# A nanobody against a folate pathway pyrophosphokinase

The surface covered by this nanobody lay on 2-amino-4-hydroxy-6-hydroxymethyldihydropteridine pyrophosphokinase. It combined strands, loops and parts of helices, with aromatic side chains set among charged ones. Every structure and outcome below came from prediction, and none from experiment.

Target sequence: MKTVYLGLGSNIGERIAYIEEAVKCIKEIRNTEFETASRLYETEPWGVTSENNYLNCVVKIRTSLKAEELMTEVKQLEKKLGRTENIRWSDREIDIDILFYGDEIVRNETVIIPHSFIEKRKFVLVPLSEIAGDFIHPELNKSIRDLLNETDDKLKVEPYKTVKI

Starting nanobody: QVQLVETGGGLVQAGGSLRLSCAASGNVSGIEELGWYRQAPGKQRELVAAITSDGSTKYADSVQGRFTISRDNAKNAVYLQMNSLTPEDTAVYFCNAISARRRPGMGYEIYWGQGTQVTVSS

The predicted pose of the binder on its target:
Amino acid sequence: MKTVYLGLGSNIGERIAYIEEAVKCIKEIRNTEFETASRLYETEPWGVTSENNYLNCVVKIRTSLKAEELMTEVKQLEKKLGRTENIRWSDREIDIDILFYGDEIVRNETVIIPHSFIEKRKFVLVPLSEIAGDFIHPELNKSIRDLLNETDDKLKVEPYKTVKI
Amino acid sequence: QVQLVETGGGLVQAGGSLRLSCAASGNVSGIEELGWYRQAPGKQRELVAAITSDGSTKYADSVQGRFTISRDNAKNAVYLQMNSLTPEDTAVYFCNAISARRRPGMGYEIYWGQGTQVTVSS
């Protein structure tokens, strides 16, 4: 089985409820075991395209699904859990992204793993460092903790309440 | 809503050079990475080189020291200078763009060109 980190995000509606339901559905993905989740973190919207703050967390799972199969499952969950088409592309009921799939580097027509620009996004690095600080980014050969310390991203990322998933 | 157009492919003798160009058009303001991938017959498409908007580069081990990627941010163009070509470099070369959405979320879009053939004769 492969250790996988998933990023979850929501910025519209009942954001906590969307994330909680996503975690529940992730636990039910075939050939997949849930291990842990980070706390929820909140960030203010960047620019003027959204008035809603984002909630983000990171989930650790193990799976025997191949990377492409897991991507298919995750994108089907996004569609199932989200409302029908939202014309405001800056707003999402739920986003679920594969951050890492073991130490594999996959860049093909359908999948880019590790997820692009993790090292430039504090809203990813903060929750990821909570549960995977010593994990080594396979392309950058630096720990997640080091990437967080080195990033130029100045966006404030704060724990959101003490609710655990 | 990003279009990518490649130019510069063709036939070249081993040891020769080619320069590929790719221009991005459409909604280009969010492009964070431009790059080149290649696909030989019967193989998966693989990264050749990528360059971020701040100028950071990545290269496949097989091309390190022979290929140079560069970009012109004002023109939203990316270039691949390919030197010391070998028959193993024969492939269709695809321009690639990764566009970050203009929000602090995790979403991105991946765009591909139609590809340009590079053939290296022995």

Numbering runs sequentially along each chain and follows no antibody scheme. Each mutant was compared with the parent sequence, meaning the best design at that point.

## CDR1 and the CDR3 loop

The first substitution, Glu33Ser, replaced a CDR1 residue that formed a salt bridge with target Arg107. Compared with the parent sequence, it was predicted to reduce affinity. The mutant had no reliable pose, so its contacts could not be read. Serine is short and uncharged, and the interface may have depended on the lost carboxylate.

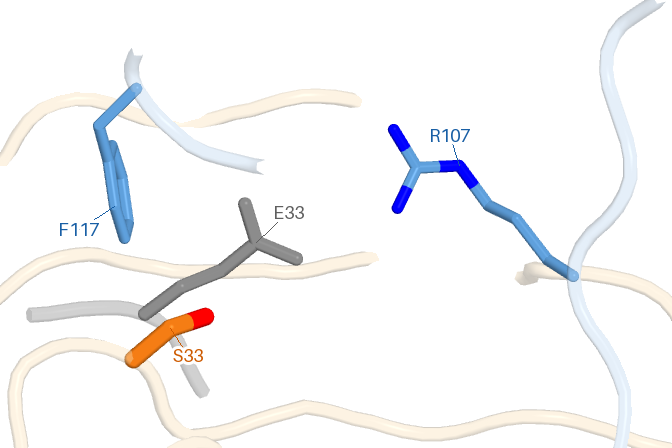
Glu33Ser near target Arg107 and Phe117, with the old side chain in gray, the new one in orange and target residues in blue. Here and below, any dashes link polar atoms that lie close in one sampled model; the text goes by what most predictions agree on, which may be fewer bonds.

Arg102Phe changed a CDR3 residue that only grazed target Trp46. In this mutant, the modelled interaction was preserved. The phenylalanine found no lasting contact, which suggested that the position contributed little. The parent sequence was kept.

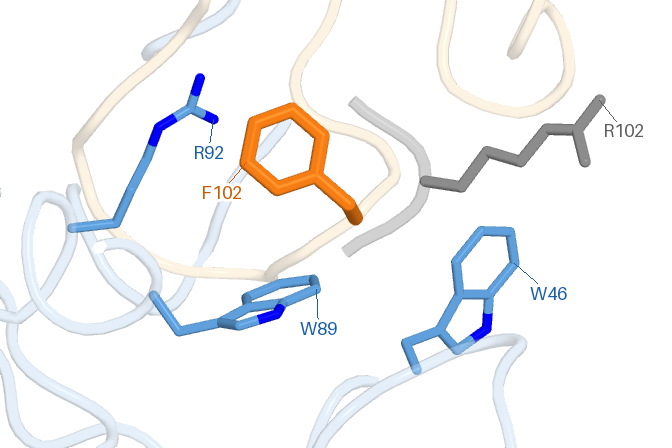
Arg102Phe with target Trp46, Trp89 and Arg92.

Ala100Ile and Tyr108Phe came together in CDR3, where the alanine brushed target Arg121 and the tyrosine rested on target His115. Once both were introduced, the binder was predicted to be neither tighter nor weaker. Ile100 still only brushed Arg121, while Phe108 lay against target Ile112 as well as His115. Gains and losses elsewhere may have cancelled, and neither substitution was retained.

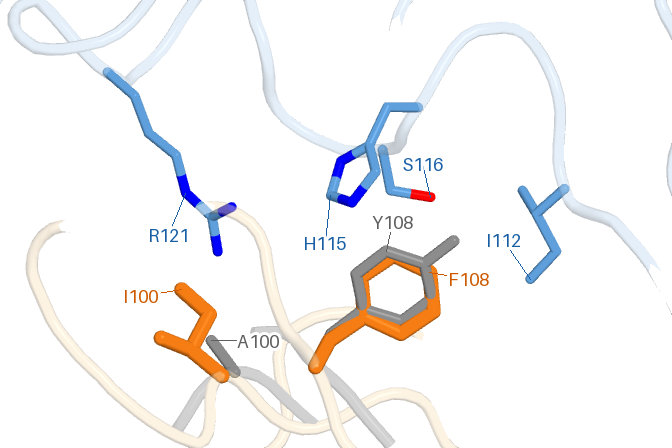
Ala100Ile and Tyr108Phe with target Ile112, His115, Ser116 and Arg121.

Gly105Met added a side chain where CDR3 lightly touched target Tyr54 and Phe123. By the model's account, it likely had no effect on binding. The methionine settled against target Gly7, Leu8, Gly9, Asn56, Phe123 and Val124, while binder Arg103 left target Ser90. The extra packing brought no evident benefit, and Gly105 stayed.

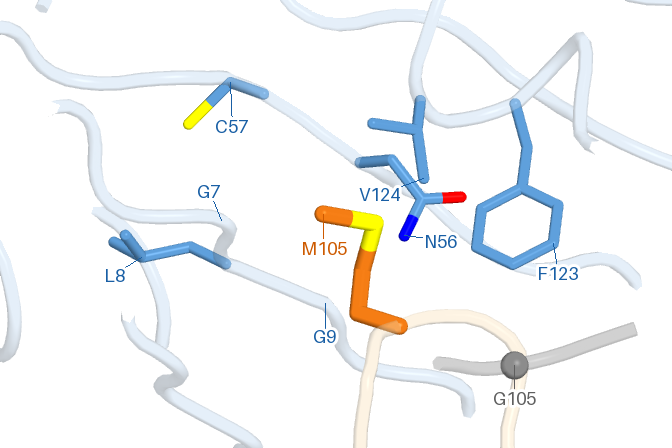
Gly105Met among target residues including Gly7, Leu8, Asn56, Phe123 and Val124.

Arg101Pro and Arg102Lys altered adjacent CDR3 arginines, the first close to the like charge of target Arg92 and the second at the edge of target Trp46. As for this pair, the binder ended up binding about as well as before in the prediction. Neither new residue held a stable contact. Any relief from repulsion was apparently small, and both arginines remained.

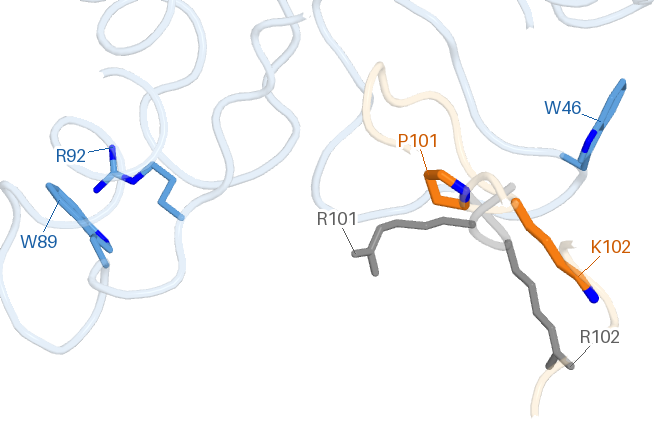
Arg101Pro and Arg102Lys with target Trp46, Trp89 and Arg92.

Glu33Asp shortened the CDR1 acid that paired with target Arg107, and Pro104Gly removed a CDR3 ring lying against target Pro45, Trp46 and Tyr54. Together they improved predicted affinity, and the mutant became the parent sequence.

The pose shifted. Asp33 now lay against target Phe117 and formed a salt bridge with target Arg121, as did binder Glu32. Ala50 and Thr52 of the binder also came onto Phe117, while Gly104 made only light contacts. A shorter acid and a more flexible loop may have allowed this reseating, but their contributions could not be separated.

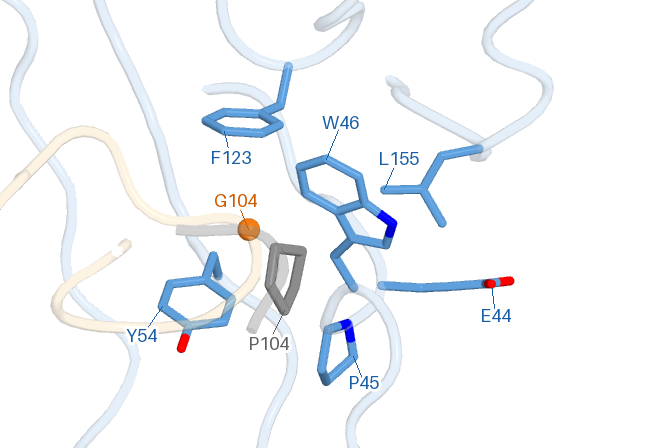
Pro104Gly with nearby target residues including Pro45, Trp46, Tyr54 and Phe123.

Asp33Leu and Arg101Ile replaced two charges with hydrocarbon. Asp33 contacted target Phe117 and Arg121, and in the shifted pose binder Arg101 bridged to target Glu78 and Asp95, near the like charge of Lys75. Against the parent sequence, the pair was predicted to reduce affinity sharply, and it was discarded. No trustworthy pose emerged. Losing salt bridges in two places was a plausible cause, though neither substitution could be blamed alone.

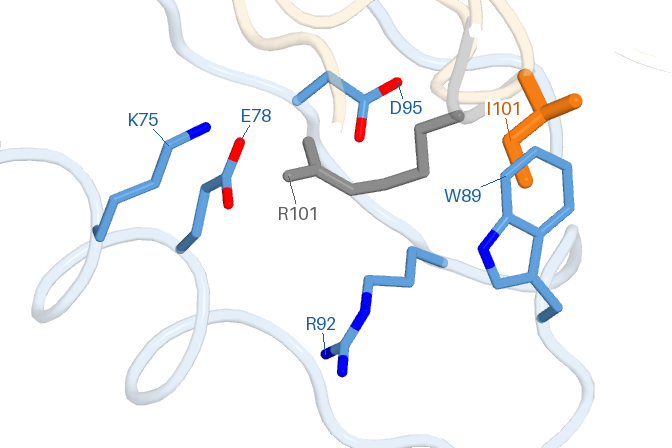
Arg101Ile laid onto the parent's pose, with target Lys75, Glu78, Trp89, Arg92 and Asp95.

Ile98Leu moved the branch point of a CDR3 side chain that sat against target Ile112 and His115. In this mutant, the modelled interaction was greatly strengthened, and Leu98 was carried forward. The leucine itself only skimmed target Ile112 and Ser116. However, the backbone of binder Met106 gained a hydrogen bond to His115, and framework Trp112 reached target Asn108, although binder Glu32 lost its salt bridge. The benefit was probably indirect, with leucine letting its neighbours sit better.

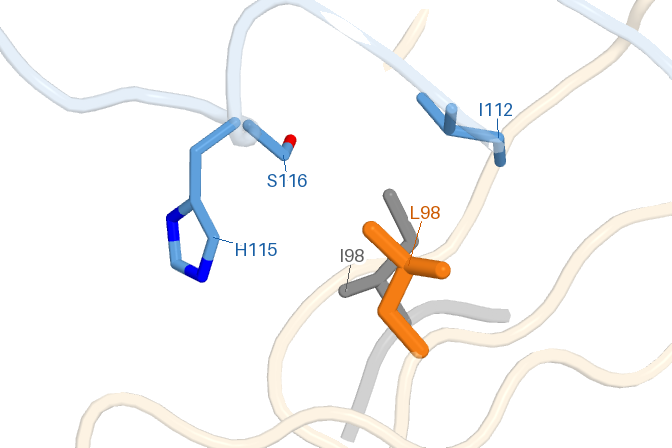
Ile98Leu with target Ile112, His115 and Ser116.

## CDR2 and CDR3 around target Phe117 and Asp95

Ser56Tyr enlarged a CDR2 residue that just reached target Phe117 and Lys120. Once it was introduced, the computed binding was neither tighter nor weaker. The ring lay against both residues, but added surface contact apparently counted for little here, and the serine was left in place.

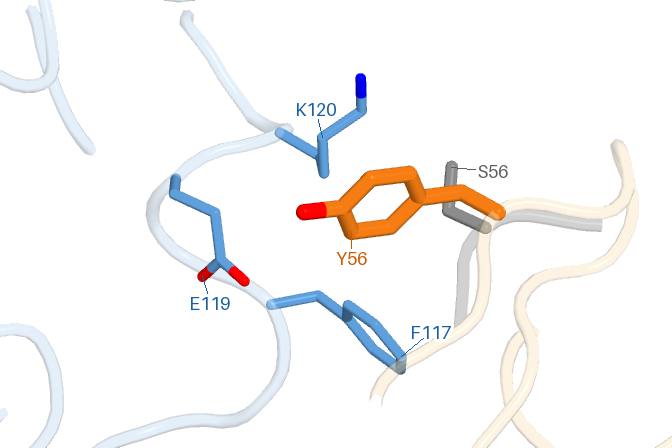
Ser56Tyr with target Phe117, Glu119 and Lys120.

Thr57Ile changed the next CDR2 residue, which had marginal contact with target Phe117. According to the model, it likely made no difference to binding. Isoleucine was just as marginal, as might be expected at the rim of an interface, and was not adopted.

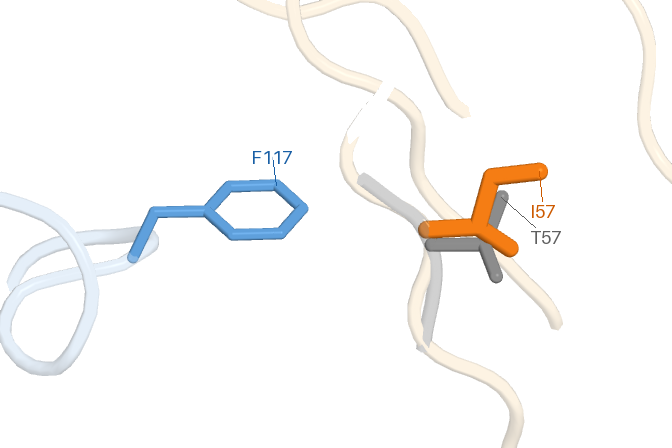
Thr57Ile beside target Phe117.

Lys58Ile in CDR2 was combined with Gly107Phe in CDR3. The lysine rested on target Phe117, and the glycine lay lightly against target Lys75, Glu78, Asp95 and Asp97. With this pair, the binder ended up with far worse predicted binding, so the parent sequence stood.

Ile58 kept the Phe117 contact, and Phe107 pressed on target Arg92 and Asp95. Neighbouring binder Tyr108 lost its backbone hydrogen bonds to Lys75 and Asp97 and its hydrogen bond to target Arg121. A bulky ring in this charged patch may have displaced the loop, although removing the lysine could also have mattered.

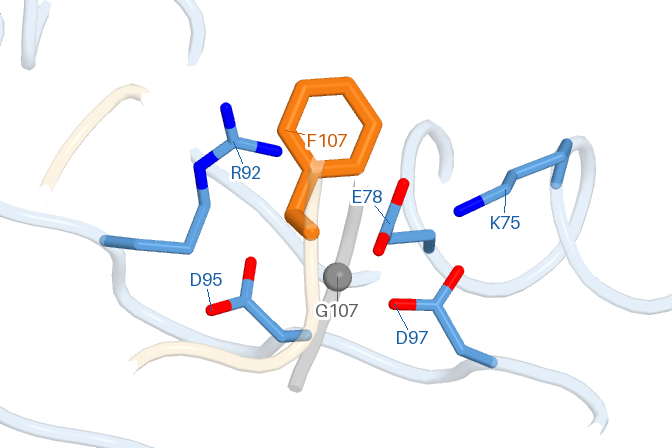
Gly107Phe with target Lys75, Glu78, Arg92, Asp95 and Asp97.

Ser56Asp put an acid where CDR2 grazed target Phe117 and Lys120, and Arg103Lys exchanged a basic CDR3 residue lying on target Trp46. The pair improved affinity in the prediction and entered the parent sequence. Asp56 lay against Lys120 and formed a salt bridge with it, despite the nearby like charge of target Asp152. Lys103 kept the Trp46 contact. The new charge pair was the more visible explanation, but neither substitution was tried alone.

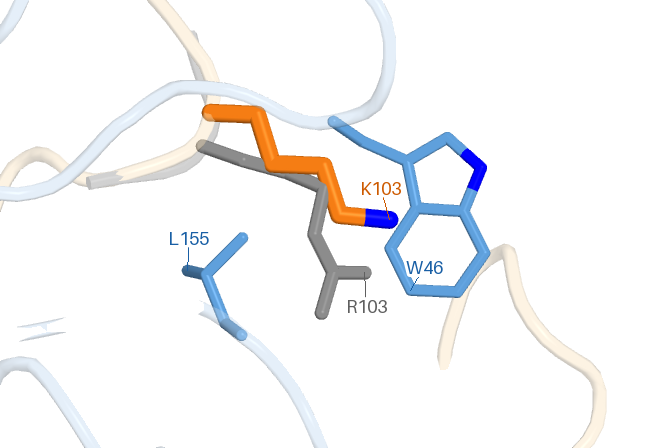
Arg103Lys with target Trp46 and Leu155.

Lys58Trp replaced a CDR2 lysine that by now both rested on target Phe117 and formed a salt bridge with target Glu119. Relative to the parent sequence, it was predicted to lower affinity greatly and was rejected. Tryptophan held no lasting contact, and binder Asp56 no longer packed against target Lys120. Lysine probably suited this site because its slender chain could lie on the aromatic ring while its charged tip reached the acid.

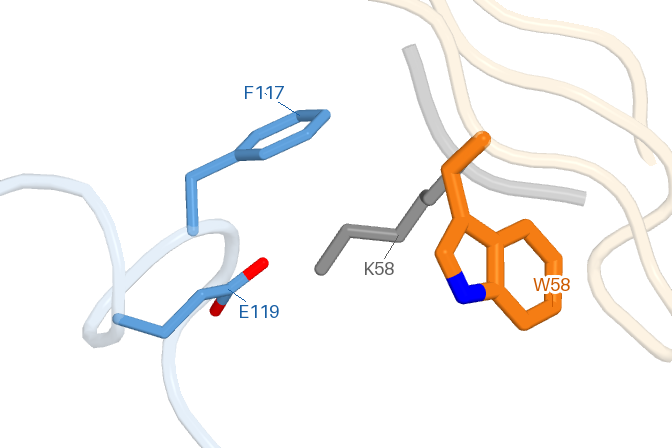
Lys58Trp with target Phe117 and Glu119.

## Target Arg121 and the surface around Tyr54

Asp33Leu was next paired with Ser99Trp. Binder Asp33 hydrogen-bonded to target Ser116 besides contacting Phe117 and Arg121, whereas Ser99 in CDR3 had no regular partner. In this mutant, the modelled interaction was greatly weakened, and the parent sequence was unchanged.

Leu33 retained only the Phe117 packing, Trp99 grazed target Trp89, and binder Asp56 lost its salt bridge. Every mutant lacking an acid at position 33 had fared worse, which pointed to the charge, though the tryptophan's bulk may have contributed.

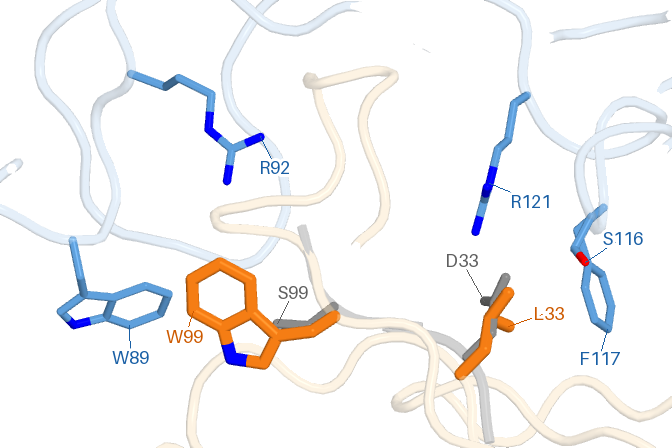
Asp33Leu and Ser99Trp with target Trp89, Arg92, Ser116, Phe117 and Arg121.

Gly105Trp placed the largest side chain where CDR3 lightly touched target Tyr54, Asp95 and Phe123. From the model's results, it likely diminished binding severely, and it was dropped. The indole lay against target Asn11, Tyr54, Ile94 and Asp95 and hydrogen-bonded to Tyr54. Yet binder Asp33, Met106 and Tyr108 each lost a hydrogen bond. Flexible methionine had been tolerated here in the earlier pose, so the large rigid ring may have fitted only by pushing the binder out of place.

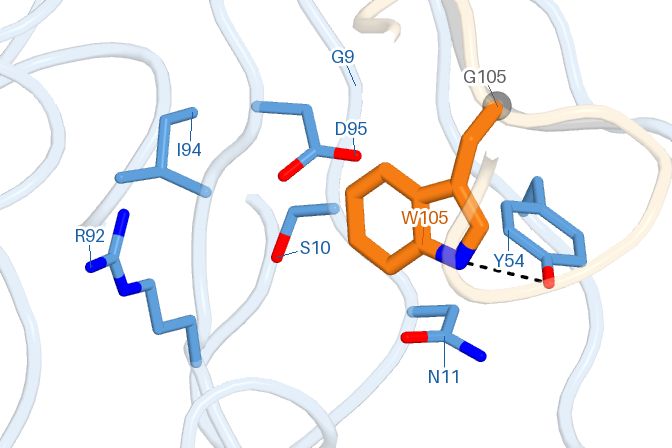
Gly105Trp among target residues including Asn11, Tyr54, Ile94 and Asp95.

Asp56Val replaced the CDR2 partner of target Lys120, and Gly104Ser changed a CDR3 residue whose backbone hydrogen-bonded to target Asn56. As for this mutant, its computed binding ended up far worse, and neither change was kept. Val56 still touched Lys120 but could not form a salt bridge. Ser104 lay against target Thr43 and Phe123 without the backbone bond. Either loss could have mattered, although uncharged residues had been workable at position 56 before.

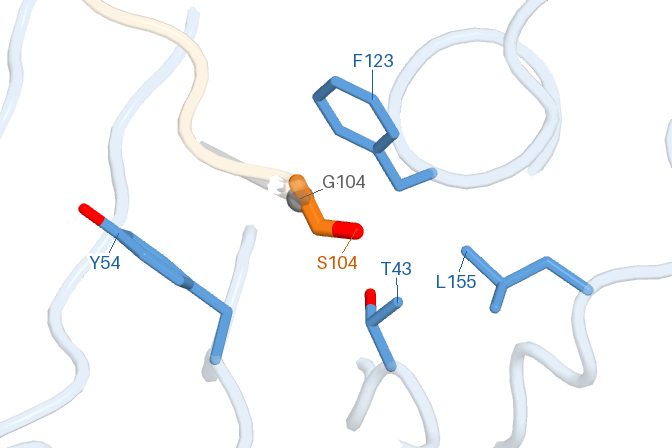
Gly104Ser with target Thr43, Tyr54, Phe123 and Leu155.

Gly104Glu changed the same glycine, bonded to target Asn56, on its own. It left predicted affinity as it was, and the parent sequence was retained. Glutamate kept the backbone hydrogen bond and lay against target Thr43, Pro45 and Tyr54, while binder Arg102 gained a salt bridge with target Glu51. The position evidently had room for a side chain, perhaps provided that the backbone bond survived.

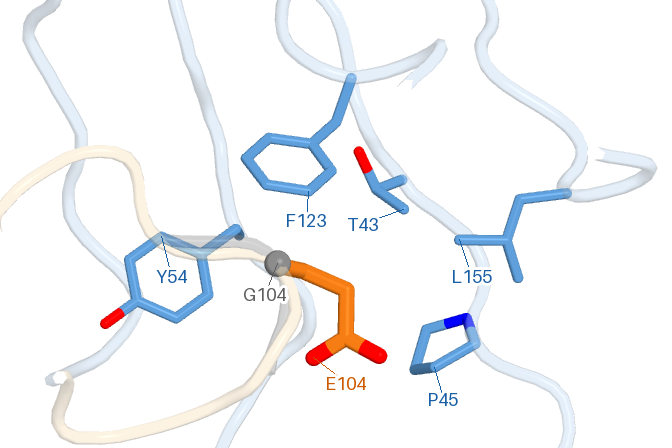
Gly104Glu with target Thr43, Pro45, Tyr54, Phe123 and Leu155.

## The whole interface

The best design carried Glu33Asp, Ser56Asp, Ile98Leu, Arg103Lys and Pro104Gly. It had a confidently modelled interface and was predicted to bind far better than the starting nanobody.

Final nanobody: QVQLVETGGGLVQAGGSLRLSCAASGNVSGIEDLGWYRQAPGKQRELVAAITSDGDTKYADSVQGRFTISRDNAKNAVYLQMNSLTPEDTAVYFCNALSARRKGGMGYEIYWGQGTQVTVSS

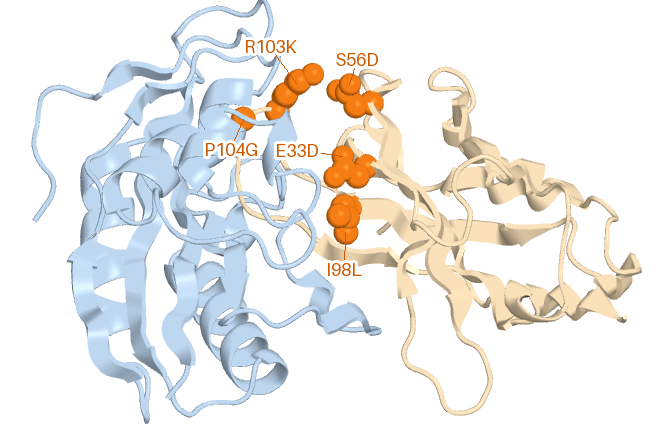
The final complex, with the target in pale blue, the binder in pale orange and the side chains that differ from the start as orange spheres.

Around target Phe117, the predictions favored matched charges. Binder position 33 preferred an acid, finally an aspartate facing target Arg121. Position 58 preferred lysine facing target Glu119, and the best design placed aspartate at 56 facing target Lys120.

In CDR3, the predictions favored leucine over isoleucine at 98 and glycine at 104, 105 and 107, although glutamate at 104 and, earlier, methionine at 105 were tolerated. In the final pose, binder Arg101 paired with target Asp95, Met106 lay against target Phe123 and Val124, and Tyr108 hydrogen-bonded to target Lys75, Asp97 and Arg121. Positions 57, 100 and 102 seemed to matter little.

The predictions argued against removing the acid at 33, against tryptophan at 58 or 105 and, less certainly, against phenylalanine at 107. Larger side chains that added packing brought no predicted gain, and mutants that gained it while losing existing hydrogen bonds fared far worse.